The target is a DUF2612 domain-containing protein from Acetobacteraceae, and the sequence used here may be just one domain of it.

Target sequence: MVEGSGNAADAYYVITPTESDIYKGVGQWLQSILPAGMGIVQGQQNRNAAPRDPFAVMVIIGRERIATNGWTYDGETTRTVTEQVQVTMQVNLFGPASSNQMQLVTALWRDMQAVDFFRASGVPIAPLTTSTTRQIGFTTGERQYDDLWTVDLTMQVTLTVRLPQEFATSIPVILTEVQTTYPE

Starting binder, a helical minibinder of 70 residues: HSFEEFLESGRGKNQIIMLVYVSKRKGVDFSEEEVEEILRRAFEKGKYDNEENLRYAFKYLFEKIKEKQQ

The predicted pose of the binder on its target:
Amino acid sequence: MVEGSGNAADAYYVITPTESDIYKGVGQWLQSILPAGMGIVQGQQNRNAAPRDPFAVMVIIGRERIATNGWTYDGETTRTVTEQVQVTMQVNLFGPASSNQMQLVTALWRDMQAVDFFRASGVPIAPLTTSTTRQIGFTTGERQYDDLWTVDLTMQVTLTVRLPQEFATSIPVILTEVQTTYPE
Amino acid sequence: HSFEEFLESGRGKNQIIMLVYVSKRKGVDFSEEEVEEILRRAFEKGKYDNEENLRYAFKYLFEKIKEKQQ
Repeated sequence: MVEGSGNAADAYYVITPTESDIYKGVGQWLQSILPAGMGIVQGQQNRNAAPRDPFAVMVIIGRERIATNGWTYDGETTRTVTEQVQVTMQVNLFGPASSNQMQLVTALWRDMQAVDFFRASGVPIAPLTTSTTRQIGFTTGERQYDDLWTVDLTMQVTLTVRLPQEFATSIPVILTEVQTTYPE
Repeated sequence: HSFEEFLESGRGKNQIIMLVYVSKRKGVDFSEEEVEEILRRAFEKGKYDNEENLRYAFKYLFEKIKEKQQ
């Protein structure tokens, strides 16, 4: 149950980071290492509103659970369930400098720079690895096209699901505690 | 598994964006149906291999660009 009224208060699951938070976190990282003013967009935005060169496009292409869930209580009103998830995000760089920019992205994703950035950002992203970078070819027999490069960035994300204690204690004893509610 | 599932996935949506931006930079506008046909051909050739899908998608895109520019 994601939203709804319980007995006396609205019951809400709170899941963080959201997919939007992940995009924002990686987008901020890209902004920190790429030229100022370069557009950074999510891949599911309106195709008719193309950004100007240069720009980057992010799209989450996969998620996998990689660790056993954990449980904690904050001692007041919430119980926390955590899950370790591997997220794969494809990053596309467009523009005449995209070859050099992709070298920078891959070098720093695998470096302590990215680790330190996400530790400071408040988004629980741990960079893992990159795929091989790929240049998109241009014209017959001329598969070199410096204006478009792509890579898959792999990261570990710690998902947290918070259950308001009031809702969790009102659930019949035969239920396993997995739902999160927001107390009012 | 299927092309329809691929098209709705993050990878499929990303490939649509890539094809549209590249074609526009080459001065060619494709209809939504044309882009989907290019992707379907690429998916049939590359199946679930992401690198092959991407390679075929751009191969077919450039073929179609040449046809429209003649």

The site on the target combines strands, which carry V57, V59, I61, Q90, N92, F94, L148 and D152, with loops that include G43, D53, R134 to T139, and D146. All structures here are computer models, and every effect on binding is predicted from them, not measured. Each design is made from the incumbent, the best binder so far, and compared with it.

What happens when K24 in the binder's second helix becomes asparagine (K24N)?

Result: Predicted binding is essentially unchanged. The starting binder has no reliable placement on the target, and the shorter, uncharged N24 only grazes target A50. The mutation is not kept.

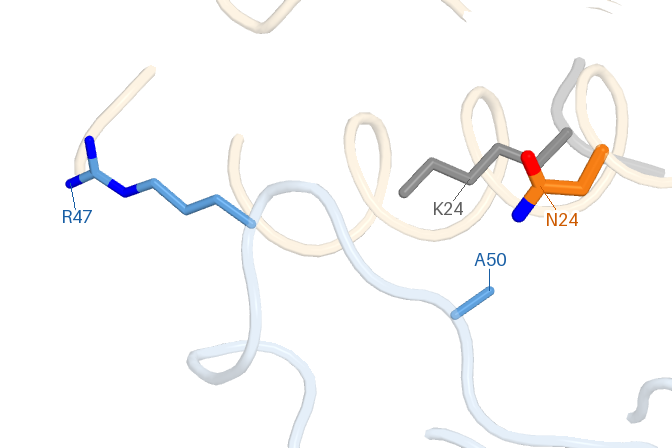
K24N near target R47 and A50, with the old side chain in gray, the new one in orange and target residues in blue. These views use one predicted model apiece and draw its polar contacts as dashes; only those that persist from model to model count as bonds in the text.

How does the binder fare with K24Y and K26V together?

Result: The pair is predicted to be harmless, but brings no gain and is dropped. Trading two positive charges on the second helix for an aromatic ring and a small branched side chain leaves the binder's position just as uncertain.

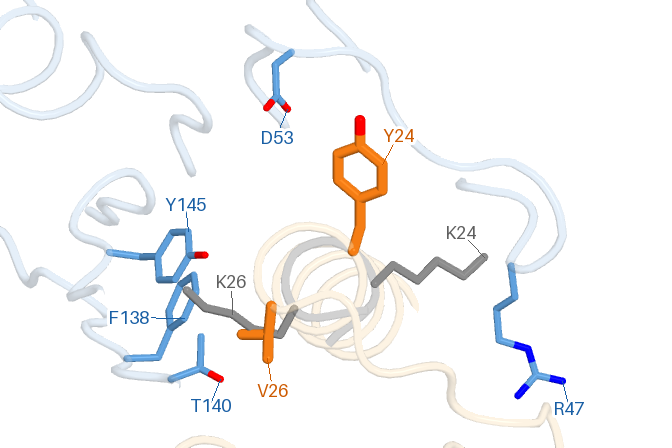
K24Y and K26V, with target R47, D53, F138, T140 and Y145.

What does Y21H, also in the second helix, do?

Result: This design ranks lower. Histidine is smaller than tyrosine and offers less nonpolar surface, which may matter, but neither version docks reliably enough for contacts to explain the loss.

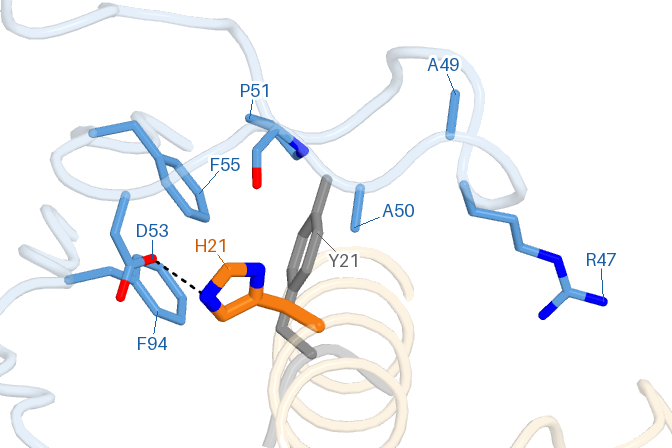
Y21H, with target P51, D53, F55 and F94.

What if the binder's M18, one turn earlier, becomes alanine (M18A)?

Result: The mutation is predicted to be harmful. Alanine suits a helix but gives up most of methionine's long, flexible side chain. With the placement still unresolved, no particular contact can be blamed.

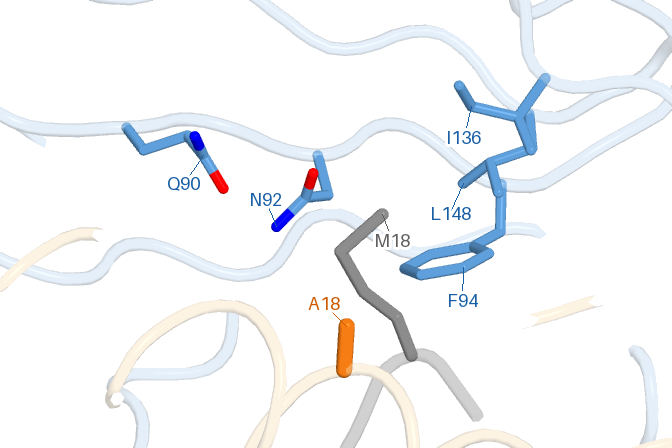
M18A, with target Q90, N92, F94, I136 and L148.

How does M18H compare with the incumbent?

Result: It is a predicted loss, again without a dependable model of the complex. Since both a small side chain and a polar ring fall short, this position may need length and nonpolar character together.

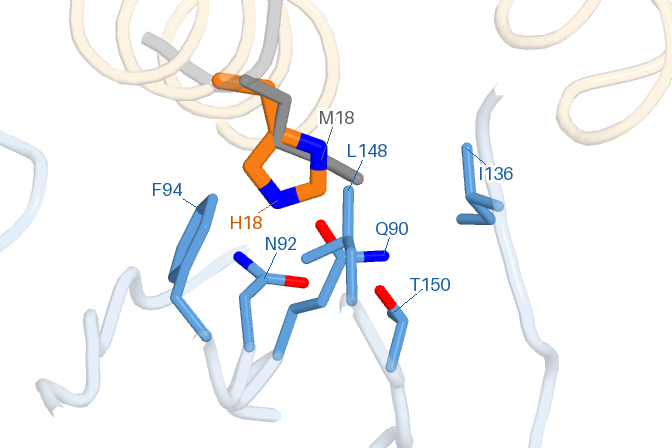
M18H, with target N92, F94, I136 and L148.

What comes of reversing a charge in the second helix with R11E?

Result: The design ranks about level with the incumbent. Neither the arginine nor the glutamate version settles on the target, so this says little about which charge a docked binder would prefer. The starting sequence remains the incumbent.

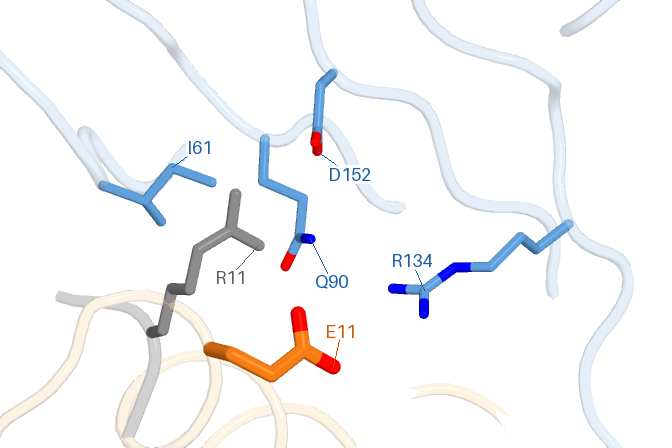
R11E, with target I61, Q90, R134 and D152.

What is the effect of N14S in the same helix?

Result: Predicted binding is greatly improved, and this design becomes the incumbent. The binder now takes a defined position, with S14 resting against target V59 and hydrogen bonding to target Q90. Serine is smaller than asparagine yet still polar, so it plausibly lets the helix approach the strands more closely.

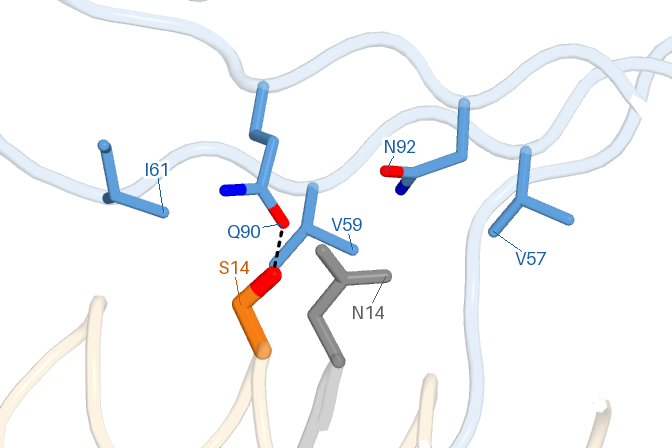
N14S, with target V57, V59, I61, Q90 and N92.

What happens when the second helix takes an aspartate through V20D?

Result: Predicted binding is reduced. Binder V20 lies against target R47, whereas D20 scarcely reaches it, and binder Y21 also loses contact with target A50. The opposite charges form no salt bridge. Valine's nonpolar contact appears more useful here than an unpaired acid, and V20 stays.

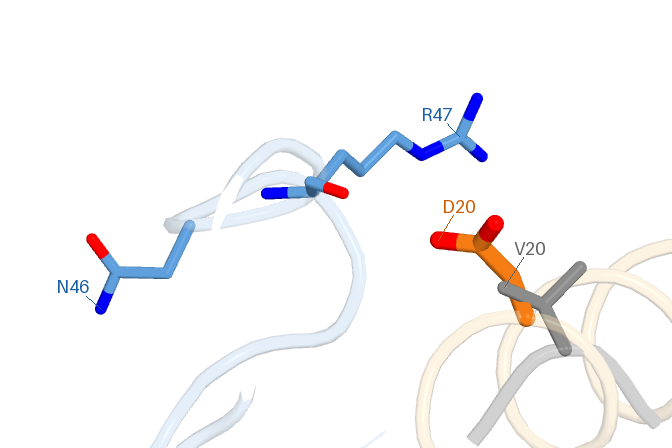
V20D, with target N46 and R47.

How does E51G, in the binder's fourth helix, turn out?

Result: It ranks lower and is discarded. Binder E51 lies along target R134 and forms a salt bridge with it, while glycine keeps only a faint contact. A new hydrogen bond from binder K24 to the backbone of target N48 does not compensate. The missing charge pair is a likely cause, and glycine may also loosen the helix.

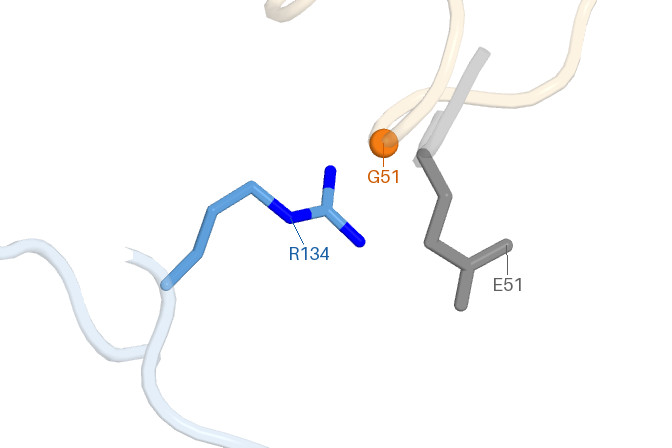
E51G, with target R134.

What follows from combining F58Y and F62V in the fourth helix?

Result: The pair gives a predicted gain, and both mutations enter the incumbent. Before, binder F58 meets target I136, and binder F62 meets target G137 and D146. Afterward, Y58 lies against target G137, T139 and D146 and hydrogen bonds to D146, while V62 makes no lasting contact. Tyrosine's hydroxyl suits an acidic partner, and the smaller valine may leave it room, but neither mutation is tested alone.

Elsewhere, binder M18 reaches target I136, binder V22 reaches target F94, and binder K24 hydrogen bonds to the backbone of target N48. The hydrogen bond from binder S14 to target Q90 disappears, so it seems dispensable.

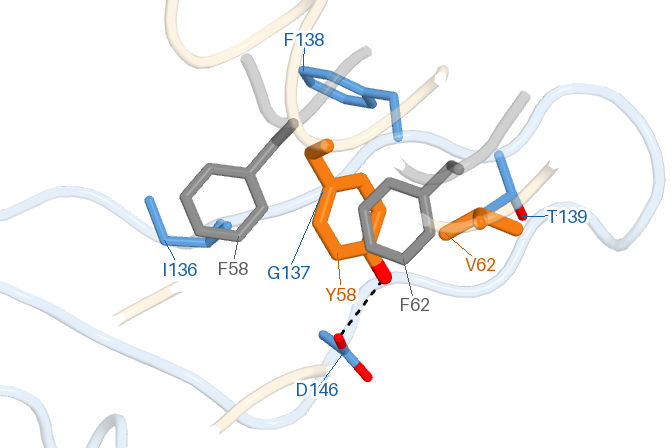
F58Y and F62V, with target I136, G137, F138, T139 and D146.

What does a larger side chain in the fourth helix, A57L, do?

Result: The predicted loss is large. Binder A57 has no consistent contact with the target, yet with leucine the binder no longer docks reliably. The extra bulk may disturb how the binder's own helices fit together, though the contacts cannot show this. A57 stays.

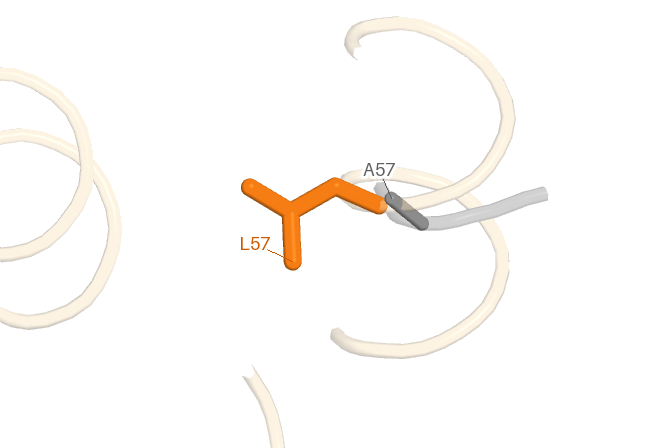
A57L, with no target residue near enough to be drawn.

How do I17V and M18P in the second helix fare as a pair?

Result: Together they are predicted to be harmful. Binder I17 touches target G43, Q44 and V59, and the shorter valine lets go of Q44. Binder position 18 shifts from target I136 to Q90. Binder S14 and V22 part from target V59 and F94, respectively, and the salt bridge from binder E51 to target R134 breaks. Proline lacks the backbone NH that a helix relies on and could cause such widespread change, but the two mutations cannot be separated here. Neither is kept.

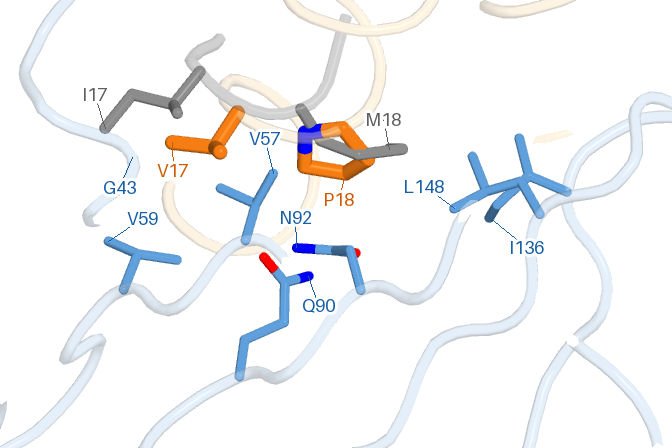
I17V and M18P, with target G43, V59, Q90 and I136.

What if M18P is paired with A57L instead?

Result: This design also ranks below the incumbent. Binder P18 meets target N92 in place of I136, and L57, like the alanine, has no stable target partner. The backbone of binder S14 gains a hydrogen bond to target Q90, but the S14, V22 and E51 interactions lost in the previous design are lost again, which points to the shared proline. The contacts do not explain why this loss is milder than with A57L alone.

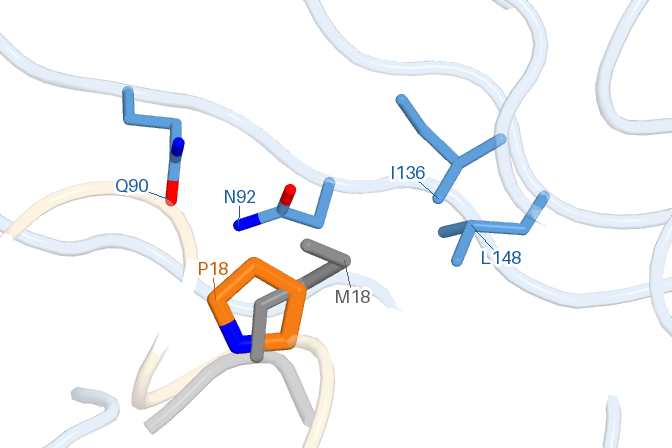
M18P, with target Q90, N92, I136 and L148.

What is the effect of R55Q in the fourth helix?

Result: The mutation is predicted to be helpful and joins the incumbent. Binder R55 has no persistent contact, whereas Q55 settles against target F138, as does binder K59 one turn along. The shorter, neutral glutamine may fit more easily beside the aromatic ring, allowing this stretch of helix to engage the loop.

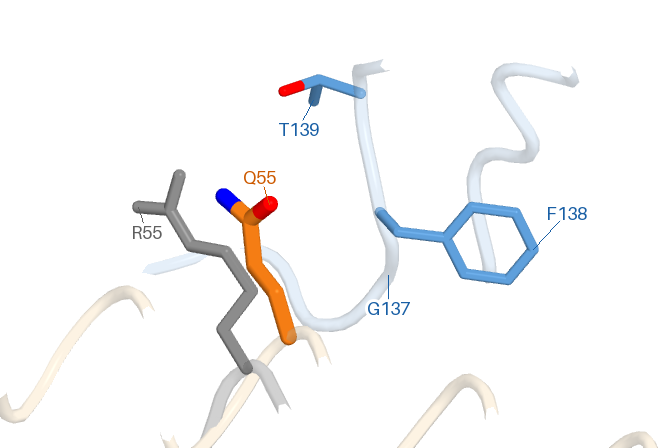
R55Q, with target G137, F138 and T139.

What does M18P do as the only mutation to this incumbent?

Result: Predicted binding is sharply reduced. Binder M18 nestles against target N92, I136 and L148, while proline merely brushes target Q90, N92 and F94. Binder S14 leaves target V59, binder Q55 leaves target F138, and binder Y58 loses its hydrogen bond to target D146. Proline probably both removes nonpolar packing and distorts the helix. Since alanine and histidine also rank lower in the starting binder, the methionine side chain itself seems to matter.

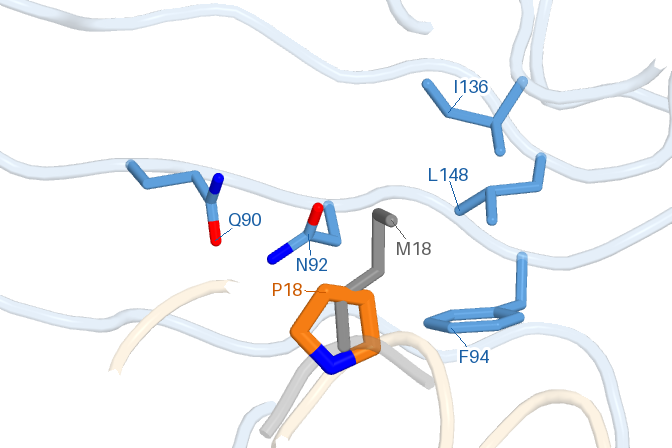
M18P, with target Q90, N92, F94, I136 and L148.

The best design overall carries N14S, R55Q, F58Y and F62V. It ranks far above the start, and its interface is predicted with confidence.

Final sequence: HSFEEFLESGRGKSQIIMLVYVSKRKGVDFSEEEVEEILRRAFEKGKYDNEENLQYAYKYLVEKIKEKQQ

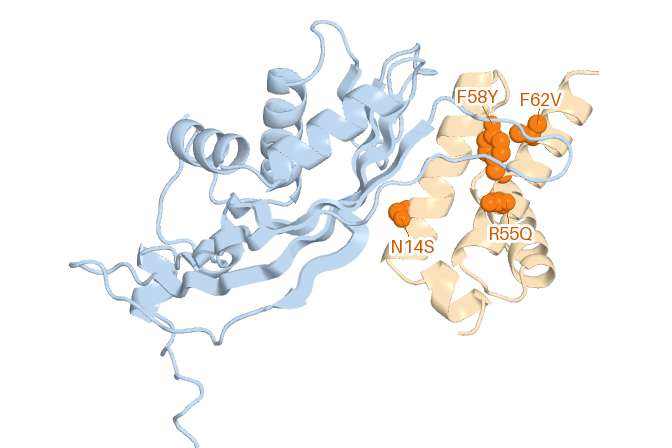
The final complex, with the target in pale blue, the binder in pale orange and the side chains that differ from the start as orange spheres.

For this target, the predictions favor a binder that covers the strands with one helix and the loop from R134 to F138 with another. On the second helix, they favor a small serine at 14 against target V59, I61 and Q90, and a long, nonpolar methionine at 18 against target N92, I136 and L148. Binder Y21 supplies a broad aromatic face to target V41, G43, P51, V57 and F94, flanked by nonpolar I17 and V22.

On the fourth helix, they favor an acid at 51 for target R134 and a neutral glutamine at 55 for target F138. Tyrosine at 58, tested only with valine at 62, lies along the loop and hydrogen bonds to target D146, while binder L54 covers target R134 and I136.

Positive binder residues complete the modelled interface: R11 pairs with target D152, R25 with target D53 and D146, and K26 with target D146. None is varied after the binder docks reliably, so their importance is uncertain. The predictions argue against proline, alanine or histidine at binder position 18, aspartate at 20, histidine at 21, glycine at 51 and a bulky leucine at 57.